The target was the conserved DNA-binding protein YbaB from Amycolatopsis.

Target sequence: MDGQLRYRELTSALREIRDALTEVRGIADSPDGLIRATTDGHGRLLELELDPRIYRSSDSQALTTAIADTVHAAAEAAEAEIARIGGKLLTPSTGC

Starting nanobody (VHH), numbered sequentially along the chain: QVQLQESGGGLVMTGGSLRLSCAVSGRISDDYSAAWFRQAPGKEREFVSGMSGDGAGTYSADSVKDRFTISRDKTKNTVYLQMNSLKPEDTAVYYCAAGQRPGYVVFLGPKLYDYWGQGTQVTVSS

Backbone model:
């Protein structure tokens, strides 16, 4: 009896995590607002938007660093939320 | 207890504009995430536009990208959806949703939003 309820709770939690992996969007903007990155719950880059004004600088190292930082910020936000959801849904109850 | 109340729906001509409001009341953190969903008759509820808990991250469905903008007024504790260049296919009941989530994250699925409004009808005539 208690095992059947626990099994249903676990199965439901796993479905919710699976759905969140595809339905979460981590989003970050660069400080100047010219770069926006969007990732999913796996941390995969889904969208990268570059305002045309980003090309007024010829410093390719600064540009690549700004892009990488923005992508990492978006991915970190999405992955942290998935970890939080997983921790909330899969943490065993203290009753066991 | 958290309550969400949508307003601002109505009848509008194709190409017109409308602004929906979602008044948020009750005990919710200052950094709640918010989103708008819509449901046309005979269809599933679909994601329209969402905002992260800190309000800086926004994401919109491709069908409304560049036409719809989500925003929030923290002073009034109200979430808005500005709808421009409206089309007949935008006709639906629009629902406001909110959840307690950290910043820079938007959810496209309804299951992770804890609070829902009753909906407001938007009708776009041709």
């Amino acid at each position: 009896m208690d095992g059947q309820l626990r099994y249903r709770e676990l199965t439901s939690a796993l479905r919710e995590i699976r759905d969140a992996l595809t339905e979460v969007r981590g989003i970050a903007d660069s400080p100047d607002g010219l770069i926006r990155a969007t990732t999913d719950g796996h941390g995969r880059l889904l969208e990268l938007e570059l305002d045309p004004r980003i090309y007024r600088s010829s410093d390719s190292q600064a540009l690549t660093t700004a892009i990488a930082d923005t992508v990492h910020a978006a991915a970190e936000a999405a992955e942290a939320e998935i970890a939080r959801i997983g921790g909330k849904l899969l943490t065993p109850s203290t009753g066991c | 207890q958290v309550q969400l109340q949508e307003s601002g729906g109505g009848l509008v001509m194709t190409g017109g504009s409308l602004r929906l409001s979602c008044a948020v009341s009750g005990r919710i953190s200052d950094d709640y995430s918010a989103a708008w969903f819509r449901q046309a008759p005979g269809k599933e509820r679909e994601f329209v536009s969402g905002m992260s808990g800190d309000g800086a991250g926004t994401y919109s469905a491709d069908s409304v990208k560049d036409r719809f903008t989500i925003s929030r007024d923290k002073t009034k504790n109200t979430v808005y959806l500005q709808m421009n260049s409206l089309k007949p296919e935008d006709t639906a009941v629009y629902y406001c949703a909110a959840g307690q989530r950290p910043g820079y994250v938007v959810f496209l699925g309804p299951k992770l939003y804890d609070y829902w409004g009753q909906g407001t009808q938007v009708t776009v005539s041709s």

All structures, and all verdicts on whether a mutation strengthened, weakened or maintained binding, came from computation rather than measurement.

The first mutant, p.Leu108Tyr in the binder's CDR3, ranked lower than the starting design. Leu108 had rested against target Glu23 and Arg25 and shared a main-chain hydrogen bond with Glu23. The mutant could not be placed reliably on the target, so its contacts were unknown, but the long phenolic side chain may have been too large for this site.

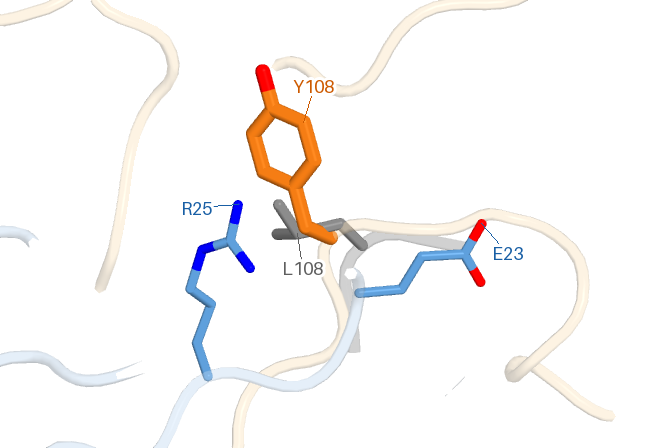
The p.Leu108Tyr site beside target Glu23 and Arg25, with the old side chain in gray, the new one in orange and target residues in blue. Only one of the repeated predictions is pictured each time, with dashes for its possible hydrogen bonds; some don't hold up in repeat predictions, and the text doesn't count them.

Combining p.Ala56Glu in CDR2 with p.Gly109Pro in CDR3 was predicted to impair binding relative to the starting design. Binder Ala56 had grazed target Asp29 and Arg36, and Gly109 had grazed target Glu23. No dependable complex emerged. Repulsion between the new glutamate and Asp29 was a possible cause, as was the restriction that proline places on a backbone.

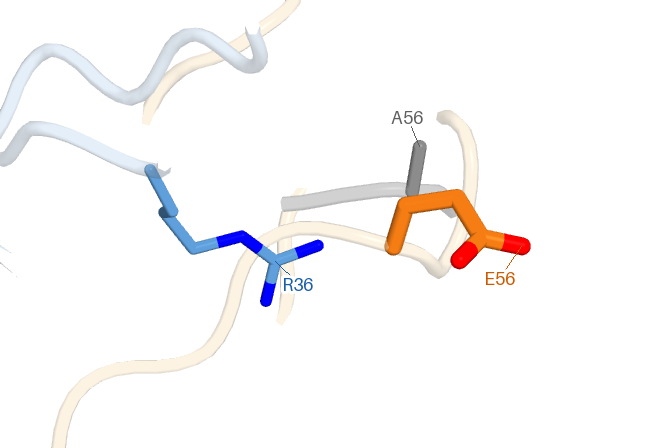
The p.Ala56Glu mutation with target Arg36.

A mutant carrying p.Gly57Ile in CDR2 and p.Phe107Arg in CDR3 was inferior to the starting design by the score. Binder Gly57 had made only marginal contact with target Ile27, whereas Phe107 had lain against target Val24 and Glu81. The new arrangement was uncertain. A charge beside nonpolar Val24 could have been costly, or isoleucine could have crowded Ile27.

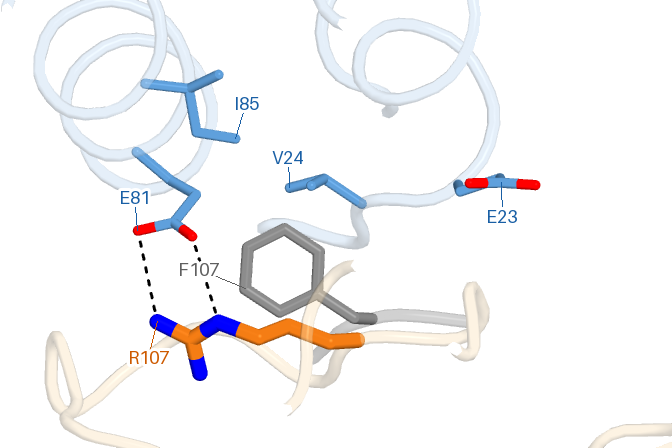
The p.Phe107Arg mutation among target Glu23, Val24, Glu81 and Ile85.

The CDR3 pair p.Val105Asp and p.Gly109Lys ranked far lower than the starting design. Binder Val105 had nestled against Ala77 and Glu81 on a target helix, while Gly109 had scarcely met the target. Although no reliable model was obtained, aspartate plausibly removed nonpolar packing and brought a negative charge near Glu81. The lysine's share of the loss could not be separated.

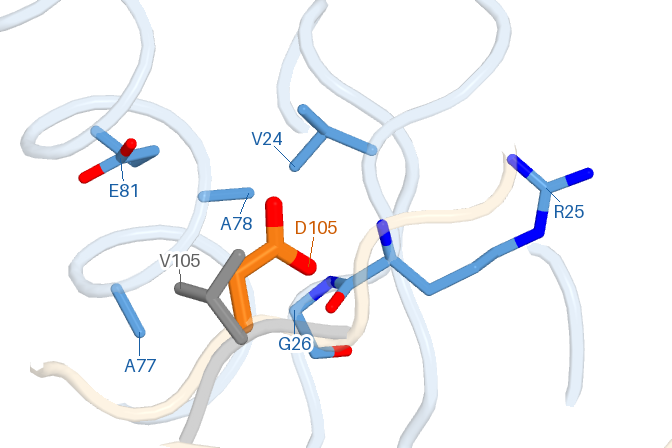
The p.Val105Asp mutation, overlaid on the earlier design's pose, with target Val24, Arg25, Gly26, Ala77, Ala78 and Glu81.

On its own, p.Val106Gln in CDR3 was predicted to impair binding severely. Binder Val106 had formed a main-chain hydrogen bond with Arg25 in a target strand and leaned on target Ile27. The mutant's position was unresolved. Valine is β-branched and favors an extended backbone, so a flexible, polar replacement may have weakened both the strand pairing and the packing.

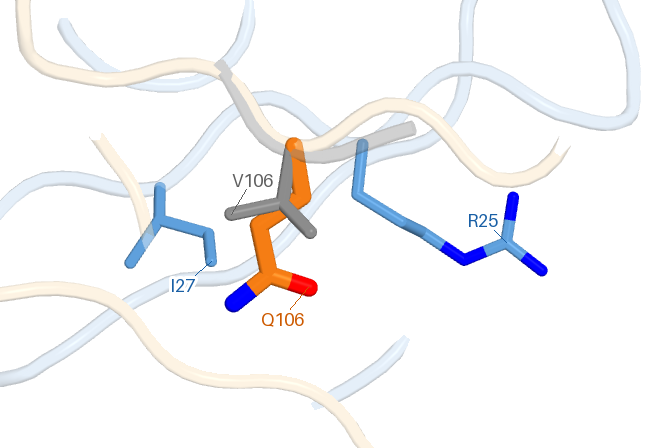
The p.Val106Gln mutation with target Arg25 and Ile27.

With p.Ala56Leu in CDR2 and p.Gly109Arg in CDR3, the binder ranked lower than the starting design. Both mutations put large side chains where small residues had lightly brushed the target, the former at Asp29 and Arg36 and the latter at Glu23. Arginine could in principle pair with Glu23, but no trustworthy complex supported this, and crowding at either site remained possible.

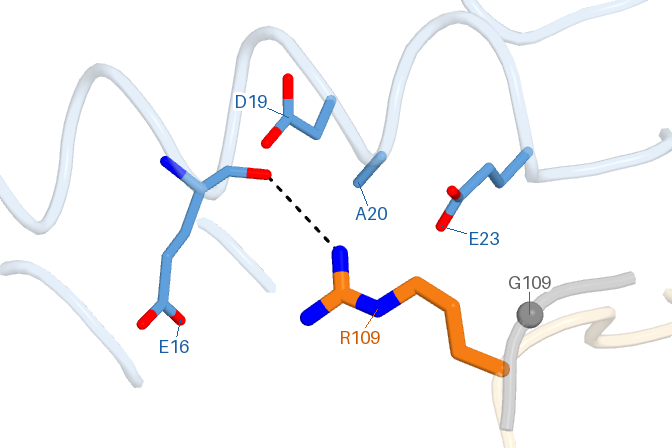
The p.Gly109Arg mutation with target Glu16, Asp19, Ala20 and Glu23.

The single mutation p.Gly109Glu proved inferior to the starting design by the score. It introduced an acid where the binder's glycine had just reached target Glu23. The binding geometry was not established, although charge repulsion or excess side-chain length could have accounted for the decline.

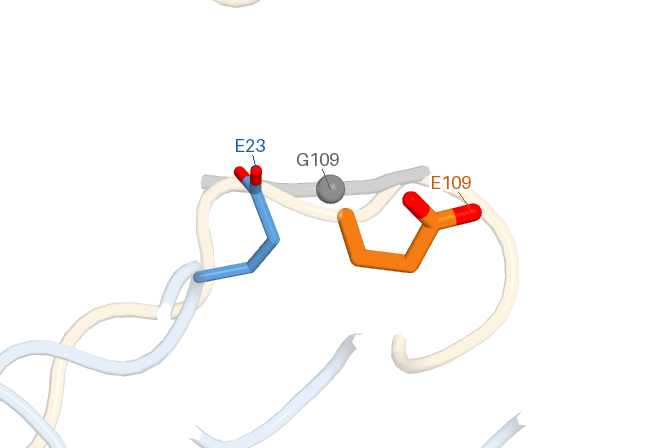
The p.Gly109Glu mutation with target Glu23.

The p.Val106Trp mutant ranked far below the starting design. No credible complex showed whether the binder kept its main-chain bond to target Arg25 or its contact with target Ile27. Because tryptophan is largely nonpolar, the result suggested that hydrophobicity was insufficient here and that valine's compact shape mattered.

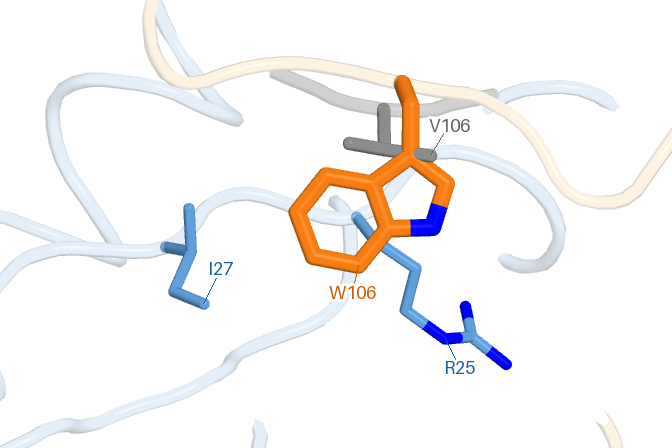
The p.Val106Trp mutation with target Arg25 and Ile27.

At the same position, p.Val106Asn was predicted to impair binding greatly. Asparagine is close to valine in size, but it is polar and less inclined to form strands, which may have suited target Arg25 and Ile27 poorly. This mutant also lacked a reliable placement. Together, the three replacements pointed to a need for a small, nonpolar, β-branched residue.

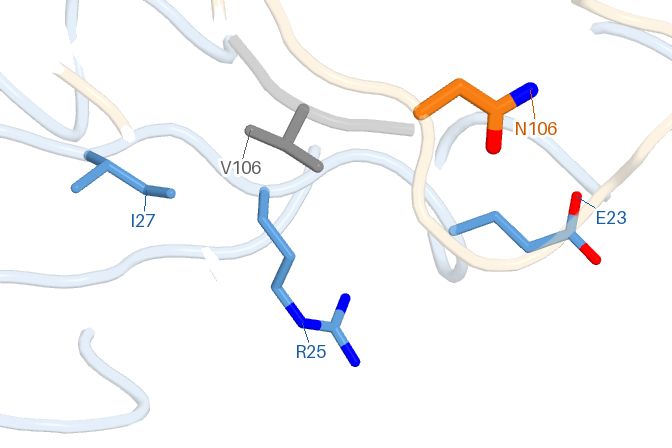
The p.Val106Asn mutation, overlaid on the earlier design's pose, with target Glu23, Arg25 and Ile27.

The p.Phe107Val mutant ranked far higher than the starting design and became the best design so far. Binder Val107 retained the packing against target Val24 and gave up that against target Glu81. Binder Arg101, already in a salt bridge with Glu81, now also lay against it and was no longer close to the like-charged target Lys88. Removing the ring may have let CDR3 settle against the helix while keeping a nonpolar partner for Val24, which arginine at position 107 would not have supplied.

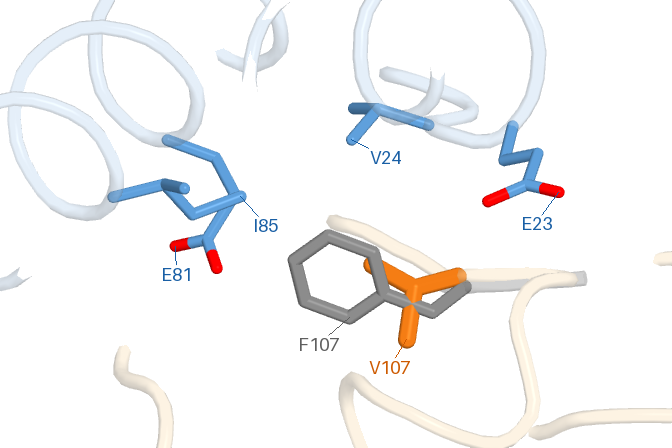
The p.Phe107Val mutation among target Glu23, Val24, Glu81 and Ile85.

Added to that design, p.Gly99Arg and p.Tyr104Arg in CDR3 were predicted to improve binding, and both were carried forward. Binder Gly99 had lacked a steady contact, whereas Arg99 formed a salt bridge with target Glu81. Binder Arg104 preserved the tyrosine's main-chain hydrogen bond with target Ile27, and added packing against that residue and a salt bridge with target Asp29. These gains presumably outweighed its proximity to the positive target Arg36, although neither mutation was tested alone.

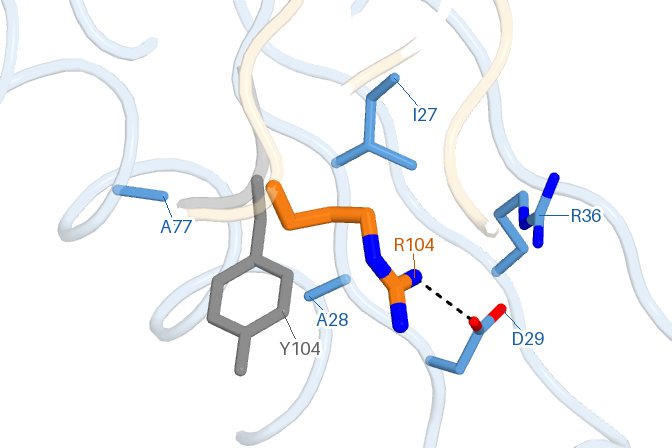
The p.Tyr104Arg mutation with target Ile27, Ala28, Asp29, Arg36 and Ala77.

The CDR3 pair p.Arg101Ser and p.Leu108His ranked about level with the best design so far and was not retained. At binder position 101, a hydrogen bond replaced the salt bridge to target Glu81. Both the packing and the like-charge approach to target Arg84 disappeared, while binder Pro102 came to rest against Arg84. Binder His108 reproduced leucine's contacts with target Glu23 and Arg25, perhaps because histidine is smaller than tyrosine. Gains and losses may have cancelled.

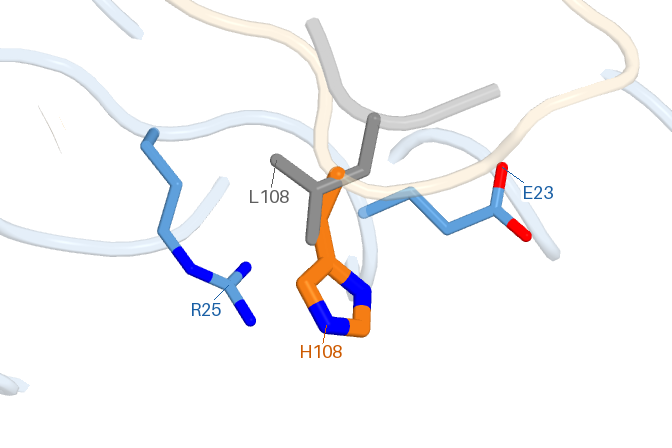
The p.Leu108His mutation with target Glu23 and Arg25.

The single mutation p.Val105Glu was far inferior by the score to the best design so far. Binder Val105 had sat against target Ala77 and Glu81, and the mutant yielded no dependable complex. As with aspartate earlier, a likely explanation was that an acid had replaced a nonpolar group beside the negative Glu81. Here the loss could be assigned to position 105 alone.

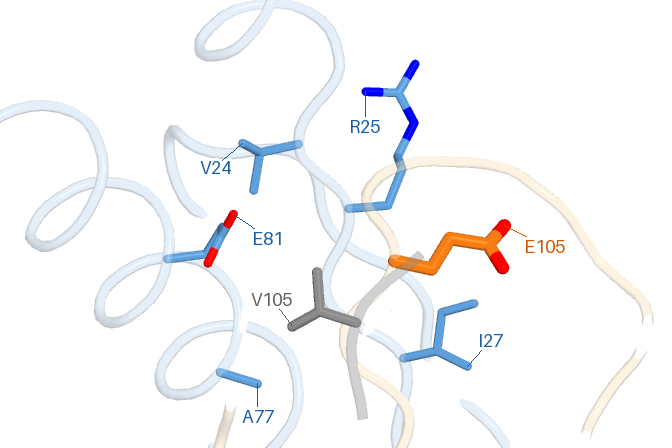
The p.Val105Glu mutation with target Val24, Arg25, Ile27, Ala77 and Glu81.

Introducing p.Val107Ile left predicted binding essentially unchanged, and valine was kept. In the best design so far, binder Val107 only skimmed target Glu23 and Val24. Isoleucine did likewise and just reached target Glu81, while binder Val105 gained packing against Val24. The site appeared to accept either β-branched aliphatic residue.

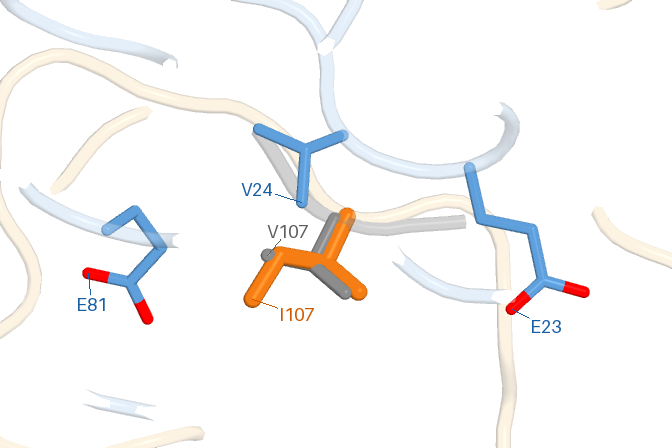
The p.Val107Ile mutation with target Glu23, Val24 and Glu81.

In CDR1, p.Ala34Ser ranked about the same as the best design so far and was not adopted. Neither alanine nor serine made a persistent contact with the target, consistent with a small change away from the interface having little effect.

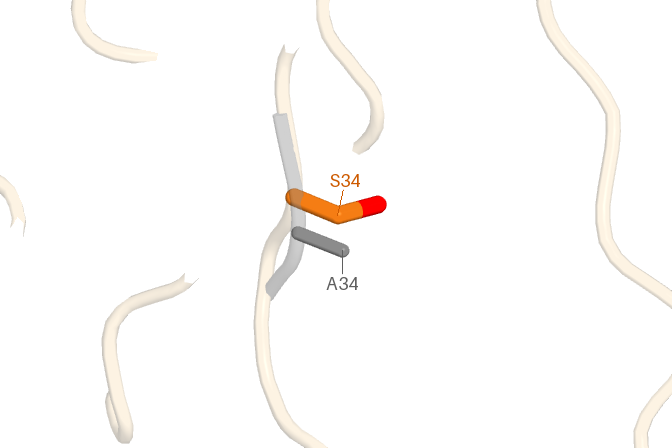
The p.Ala34Ser mutation, with no target residue near enough to be drawn.

A mutant carrying p.Arg99Asp and p.Gly109Ser in CDR3 was superior by the score to the best design so far, and both mutations were kept. Binder position 99 exchanged its salt bridge with target Glu81 for one with target Arg84, against which binder Pro102 now also rested. The helix offered both charges, which may explain why either arginine or aspartate found a partner. Binder Ser109 packed against target Glu23 and formed a hydrogen bond with it, where glycine had hardly made contact. A small hydroxyl-bearing side chain may have fitted where proline and long charged residues had not, but the contributions of the two mutations were not separated.

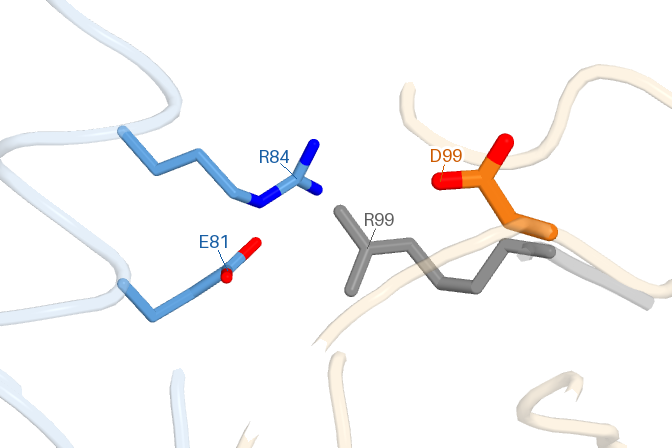
The p.Arg99Asp mutation with target Glu81 and Arg84.

This mutant was the best design overall. It differed from the start by p.Gly99Asp, p.Tyr104Arg, p.Phe107Val and p.Gly109Ser, ranked far higher than the starting design, and had a confidently predicted interface.

Final sequence: QVQLQESGGGLVMTGGSLRLSCAVSGRISDDYSAAWFRQAPGKEREFVSGMSGDGAGTYSADSVKDRFTISRDKTKNTVYLQMNSLKPEDTAVYYCAADQRPGRVVVLSPKLYDYWGQGTQVTVSS

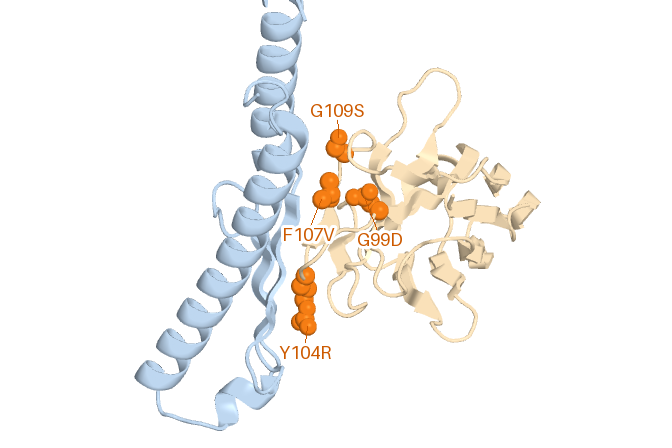
The whole final complex, with the target in pale blue, the binder in pale orange and the side chains that differ from the start as orange spheres.

For this target, the predictions favored a CDR3 whose positions 104, 106 and 108 formed main-chain hydrogen bonds with target Ile27, Arg25 and Glu23, respectively. Compact nonpolar side chains were preferred along this stretch: valine at 105 against target Ala77 and Glu81, valine at 106, and valine or isoleucine at 107, the site of the only gain traced to a single mutation. Leucine suited 108, where histidine was tolerated in a double mutant.

Around that core, the favored design matched the target's polar groups, with binder Arg104 facing Asp29, Asp99 facing Arg84 and Ser109 facing Glu23, although each arrived alongside another mutation. Binder Arg101 paired with target Glu81 but appeared replaceable. Further modelled support came from binder Tyr59 against target Arg25, Thr38 and Glu47, from a salt bridge between binder Lys65 and Glu47, from a hydrogen bond between the backbone of binder Ala56 and target Arg36, and from binder Leu112 against target Ile85. On the binder, the predictions most strongly disfavored acids at 105 and polar or bulky residues at 106. They also argued against phenylalanine at 107, tyrosine at 108 and glutamate at 109 and, on the weaker evidence of double mutants, against larger residues at 56 and 57, arginine at 107, and proline or long basic side chains at 109.